# Fitting an antibody Fv to a charged site on an mRNA interferase

This site on an mRNA interferase from Chloroflexota posed an awkward chemical problem: arginines and acidic residues surrounded a strand with exposed backbone groups and greasy side chains. Any binder had to accommodate both signs of charge and compensate the polar groups it stripped of water.

Target sequence: MARAPLRGEVWTVDLSPTRGDEQDLIRPAVVISSDSFNRSAAGLVMVLPVTRTRREIPFHVEVRPPEGGLRSTSYVLCDQIRTVAKERLGARRGEIAAMTMNRVAERLRVLLEL

Starting Fv: VH: QVQLVQSGAEVKKPGSSVKVSCKASGGTIRDSKISWVRQAPGQGLEWMGWIVSILDYTNYAQKFQGRVIITADESSNTAYMELNSLKSEDTAVYYCAKEEIYVEDDYVILQNIGMDIWGQGTMVTVSS VL: DIVLTQTPLSLPVSLGDQASISCRSSQSLLRSDGNNYLHWYLQKPGQSPKLLIYKASNRASGVPDRFSGSGSGTDFTLKISRVEAEDLGVYFCSQTYDHNRITFGAGTKLELK

All structures here were modelled, and every verdict came from predicted interface quality, with no affinity measured. HC and LC mark the binder's heavy and light chains, numbered sequentially along each chain, and residues without a chain label belong to the target.

In the starting model, CDR-H3 paired its backbone with D24 and I26 and presented acidic side chains to R52, R71 and R93. CDR-H2 covered I26 and its neighbours, while the light chain approached D14 and D24. Each round mutated the best design so far, the incumbent, and was compared with it.

## Round 1: HC I109T and LC R101K

HC I109T together with LC R101K was predicted to bind better. In CDR-H3, HC T109 rested against Q23 as the isoleucine had, keeping a β-branched shape with less hydrophobic surface. LC position 101, in CDR-L3, made no persistent target contact as either arginine or lysine.

Elsewhere, HC D105 lost its packing against R52, and HC D106 its hydrogen bond to the R71 backbone. These contacts did not explain the gain, and neither mutation could be credited alone. Both were carried forward.

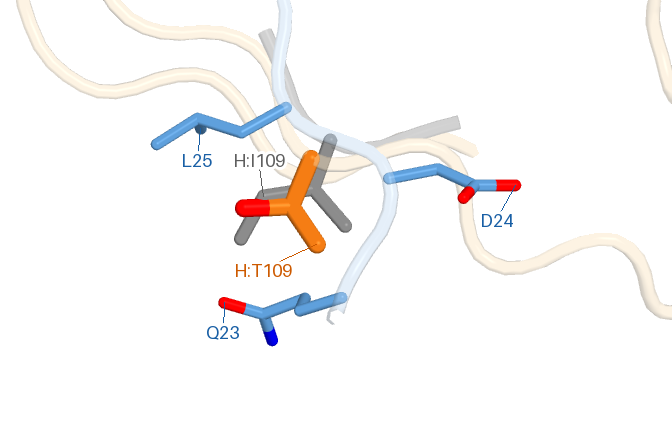
HC I109T near Q23, D24 and L25, with the old side chain in gray, the new one in orange and target residues in blue. Throughout, dashed lines are the polar contacts of just the one model drawn; only those that persist from model to model count as bonds in the text.

## Round 2: HC D106Y

The CDR-H3 mutation HC D106Y was expected to enhance affinity. The aspartate had touched P28 and R71 and formed salt bridges with R71 and R93. Tyrosine gave up the charge pairing but lay against P28, L70, R71 and R93 and hydrogen bonded to the R71 backbone.

Arginines offer flat guanidinium groups and aliphatic stems, so this patch plausibly suited a ring. HC D105 also took over the R71 salt bridge, and HC T109 reached L25. A few contacts lapsed, including HC W50 with I26, but this design became the incumbent.

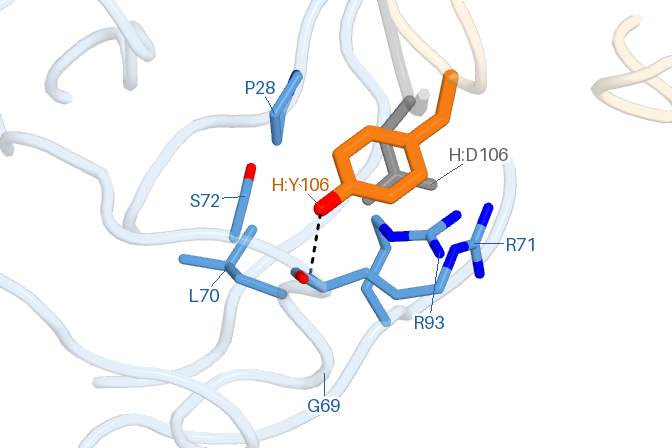
HC D106Y among P28, G69, L70, R71, S72 and R93.

## Round 3: HC E104S

HC E104S, also in CDR-H3, ranked far worse. The glutamate's salt bridge with R52 gave way to hydrogen bonds from the serine's side chain and backbone. HC Y106 also lost P28, L70 and its bond to the R71 backbone.

A short, neutral hydroxyl was apparently a poor substitute for a carboxylate here, and the salt bridge may have helped position the loop. The glutamate stayed.

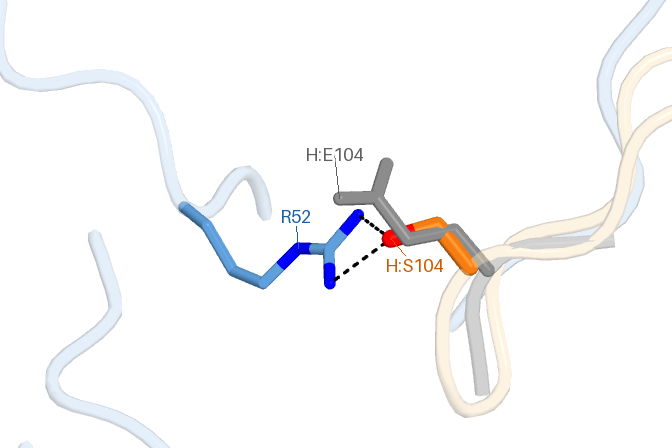
HC E104S beside R52.

## Round 4: HC Y57T and HC Y107W

Combining HC Y57T with HC Y107W was predicted to diminish binding sharply. HC Y57, in CDR-H2, had spanned D14, I26, R88 and G90 and hydrogen bonded to the R88 backbone. HC Y107, in CDR-H3, had nestled against R27, P28 and R52.

The variant could not be placed reliably on the target, so its contacts were unknown. Threonine may have lacked reach, or tryptophan may have been too bulky, but the paired change could not distinguish these possibilities. Both tyrosines were retained.

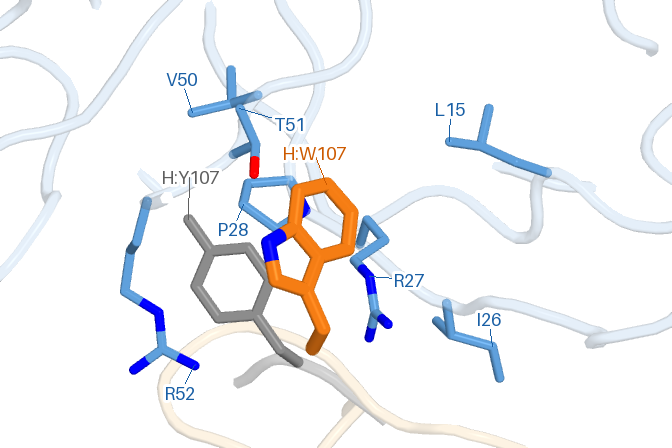
HC Y107W, overlaid on the earlier design's pose, with L15, I26, R27, P28, V50, T51 and R52.

## Round 5: HC Y107R

On its own, HC Y107R was predicted to be severely damaging, and it was discarded. The tyrosine had fitted against R27, P28 and R52, whereas the arginine variant yielded no trustworthy binding arrangement. Losing a flat ring while bringing positive charge toward the target's arginines was a likely cause, though there were no dependable new contacts to check this against.

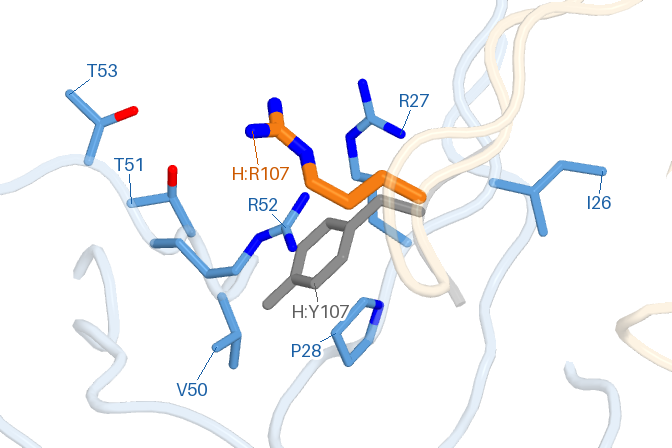
HC Y107R, superimposed on the earlier design's pose, with I26, R27, P28, V50, T51, R52 and T53.

## Round 6: HC V108L

HC V108L was expected to reduce affinity. Both residues paired their CDR-H3 backbone with that of I26, and leucine added packing against I26. However, HC D105 lost its R71 salt bridge, and HC Y106 lost L70 and its hydrogen bond to the R71 backbone.

New CDR-H2 contacts with A91 and R93 evidently did not compensate. Compact, β-branched valine favors extended backbones and may have held the loop in a better shape. It was kept.

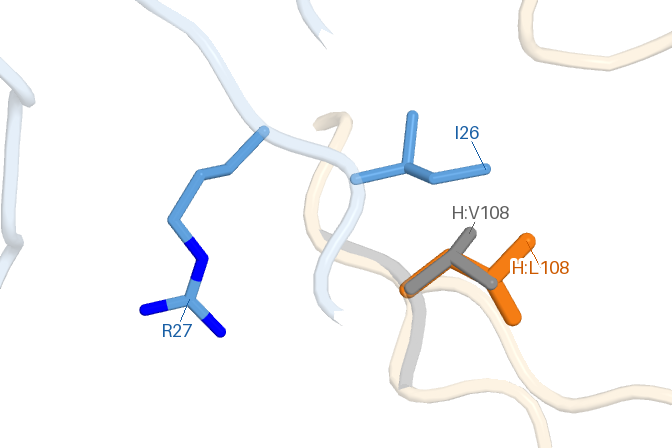
HC V108L next to I26 and R27.

## Round 7: HC L110N

With HC L110N in CDR-H3, the Fv was predicted to bind much worse. Leucine had made a backbone hydrogen bond with D24 while its side chain covered D24 and I26. Asparagine preserved only the backbone bond.

The loop found other hydrogen bonds, to S72, R71 and V50, but lost the HC D105 salt bridge with R71 and the HC Y106 contact with L70. A polar amide probably made a poor cover for I26, and the incumbent stood.

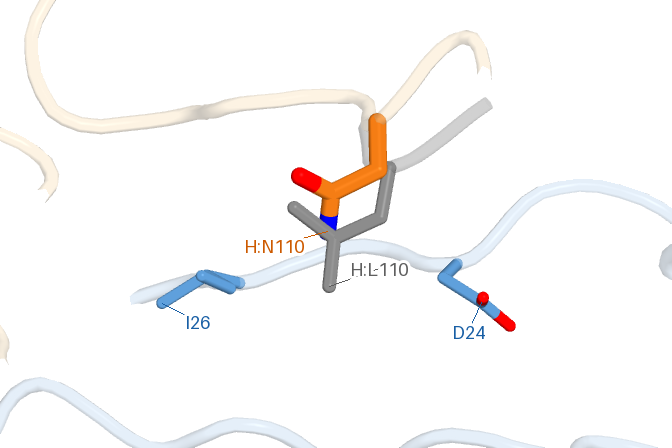
HC L110N facing D24 and I26.

## Round 8: HC L110F

A large drop in predicted binding followed HC L110F. Phenylalanine retained the leucine's backbone bond and its contacts with D24 and I26, and added L25. Meanwhile, HC Y57 exchanged its R88 backbone bond for one to D14 and shifted from G90 to L89. HC Y106 left P28, and HC R30 came near the similarly charged R71.

Hydrophobicity alone thus seemed insufficient, with the larger ring perhaps displacing its neighbours. Leucine remained.

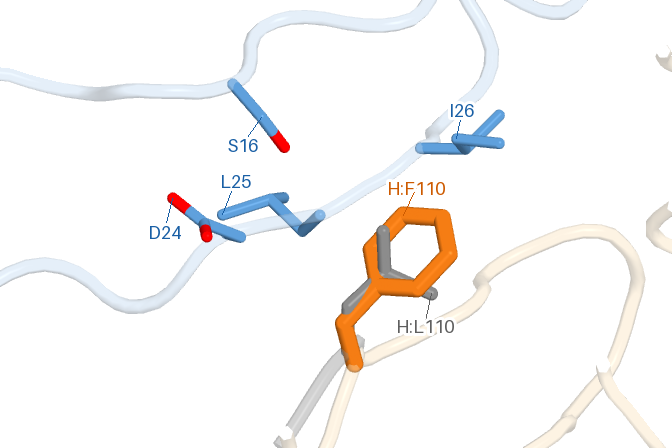
HC L110F with S16, D24, L25 and I26.

## Round 9: HC Y57D and LC R31I

The pair HC Y57D and LC R31I ranked far worse and was dropped. It removed the tyrosine lying across D14, I26, R88 and G90, along with the CDR-L1 arginine that formed a salt bridge with D24.

Modelling produced no convincing placement for this variant. Aspartate might have been repelled by D14, and isoleucine could not pair with the charge on D24, but the blame could not be divided between them.

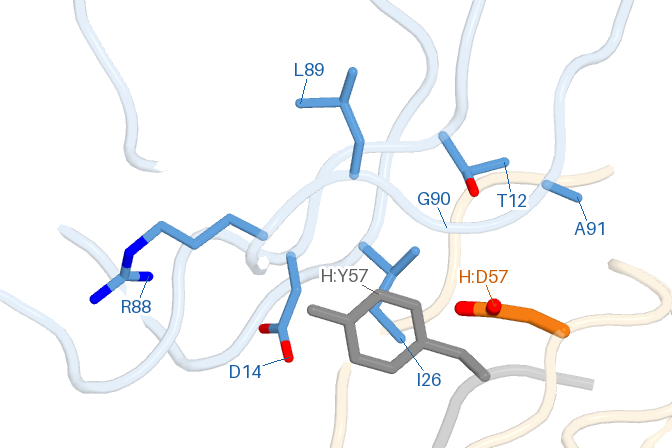
HC Y57D with T12, D14, I26, R88, L89, G90 and A91.

## Round 10: LC N100R

LC N100R, in CDR-L3, was predicted to boost binding. The asparagine had only grazed D14. Arginine formed a salt bridge with D14, hydrogen bonded to the E87 backbone and lay against R88.

That put like charges close together, but guanidinium groups can stack, particularly with a carboxylate nearby. The new polar interactions apparently outweighed any repulsion, and this variant became the incumbent.

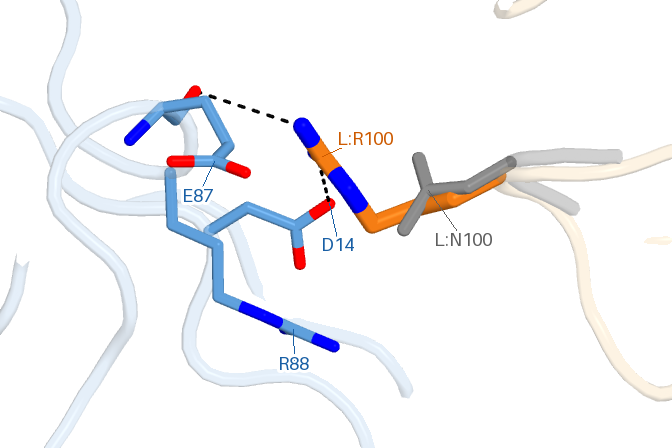
LC N100R with D14, E87 and R88.

## Round 11: HC L110D

HC L110D ranked worse. The leucine's backbone bond with D24 and its packing against D24 and I26 disappeared, leaving aspartate in only glancing contact with Q23 and D24. HC D105 switched its salt bridge from R71 to R52, and HC Y106 lost L70.

Repulsion from D24 probably contributed. Taken with the asparagine and phenylalanine results, this suggested a need for a medium-sized aliphatic side chain, and leucine was again retained.

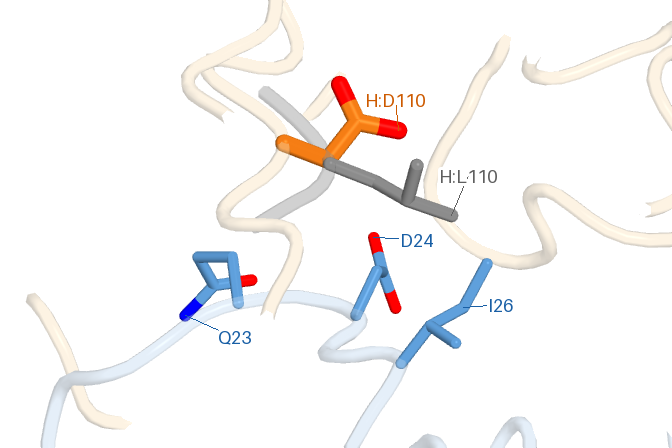
HC L110D near Q23, D24 and I26.

## Round 12: HC T109N

Binding was predicted to weaken with HC T109N. Threonine had rested against L25, and asparagine kept that contact while also touching and hydrogen bonding to Q23.

The contacts therefore did not account for the decline. One possibility was that β-branching, shared by threonine and the original isoleucine, supported the extended backbone here. Threonine stayed.

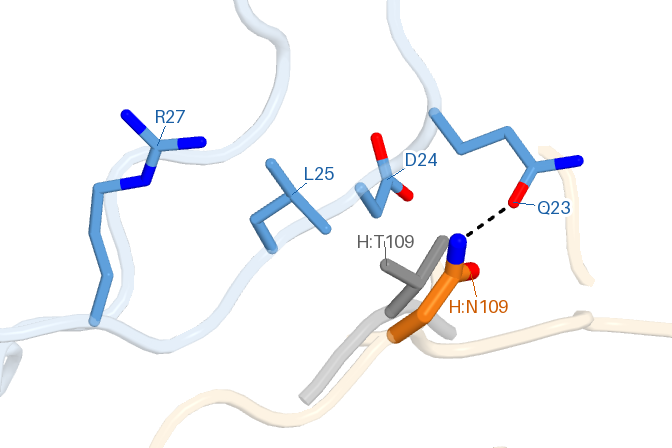
HC T109N alongside Q23, D24, L25 and R27.

## Round 13: LC R100K

LC R100K was expected to reduce affinity greatly. Lysine lost the arginine's D14 salt bridge, E87 backbone bond and packing against R88, yet remained close to the positive charge of R88. LC R31 and LC S32 also lost hydrogen bonds to E22, and HC Y57 traded its R88 backbone bond for one to D14.

Charge alone was seemingly not enough. The broad guanidinium can donate hydrogen bonds to well-separated partners in a way that lysine's compact amine could not readily copy. Arginine was kept.

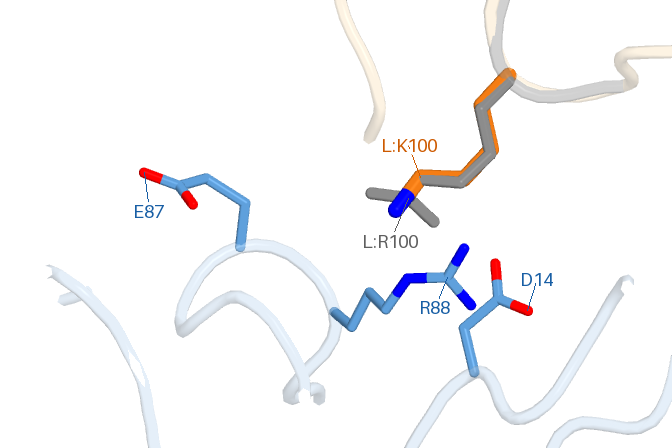
LC R100K beside D14, E87 and R88.

## Round 14: HC V52I

HC V52I, in CDR-H2, was predicted to be tolerated, ranking about level with the incumbent. Valine and isoleucine both merely brushed I26, so the extra carbon apparently found nothing useful to fill. The mutation was not adopted.

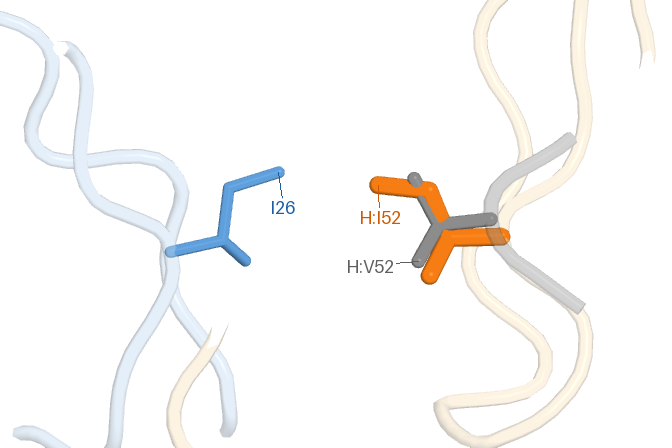
HC V52I near I26.

## Round 15: HC N112Q and LC H99R

Together, HC N112Q and LC H99R were predicted to bind far worse. In CDR-H3, glutamine kept the asparagine's hydrogen bond to D24 and added packing there. In CDR-L3, histidine had hydrogen bonded to both D14 and D24. Arginine abandoned D14, formed a salt bridge with D24, touched S16 and P17, and bonded to the backbones of P17 and E22.

Further away, HC Y57 lost its R88 backbone bond, and HC Y106 lost P28 and L70. The longer side chains may have shifted the Fv, though neither was tested alone. Both were rejected.

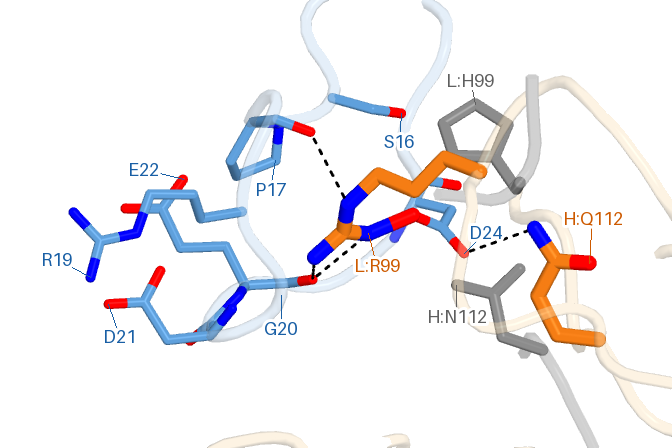
LC H99R and HC N112Q with S16, P17, R19, G20, D21, E22 and D24.

## The resulting design

The best design came from round 10 and carried HC D106Y, HC I109T, LC N100R and LC R101K. It ranked far better than the starting Fv, and its interface was modelled with confidence.

Final Fv: VH: QVQLVQSGAEVKKPGSSVKVSCKASGGTIRDSKISWVRQAPGQGLEWMGWIVSILDYTNYAQKFQGRVIITADESSNTAYMELNSLKSEDTAVYYCAKEEIYVEDYYVTLQNIGMDIWGQGTMVTVSS VL: DIVLTQTPLSLPVSLGDQASISCRSSQSLLRSDGNNYLHWYLQKPGQSPKLLIYKASNRASGVPDRFSGSGSGTDFTLKISRVEAEDLGVYFCSQTYDHRKITFGAGTKLELK

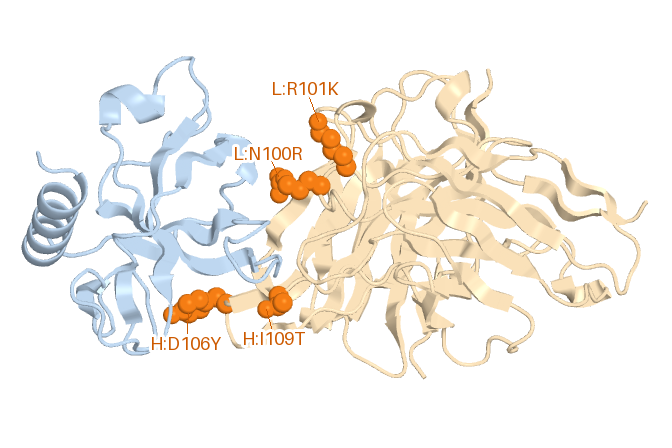
The whole final complex, with the target in pale blue, the binder in pale orange and side chains that differ from the start as orange spheres.

## What this target wants from a binder

The predictions favored a CDR-H3 paired with the target's backbone, through HC V108 at I26 and HC L110 at D24. Valine at HC 108 and threonine at HC 109 suggested a preference for β-branched residues, while HC 110 favored leucine over polar, acidic or aromatic replacements.

On the basic side, the preferred arrangement combined carboxylates and rings: HC E104 with R52, HC D105 with R71, HC Y106 across P28, L70, R71 and R93, and HC Y107 against R27, P28 and R52. On the acidic side, LC 100 specifically favored arginine, linking D14 to the E87 backbone. LC R31, LC H99 and HC N112 surrounded D24, and HC Y57 stretched from I26 to R88, although these positions were only changed in pairs and their individual importance remained uncertain.

The predictions argued against serine at HC 104, arginine at HC 107, lysine at LC 100 and extra bulk at HC 108 or HC 110. They also discouraged judging a mutation by its local contacts alone, since several that gained contacts nearby disturbed HC Y57 or HC Y106 and ranked worse.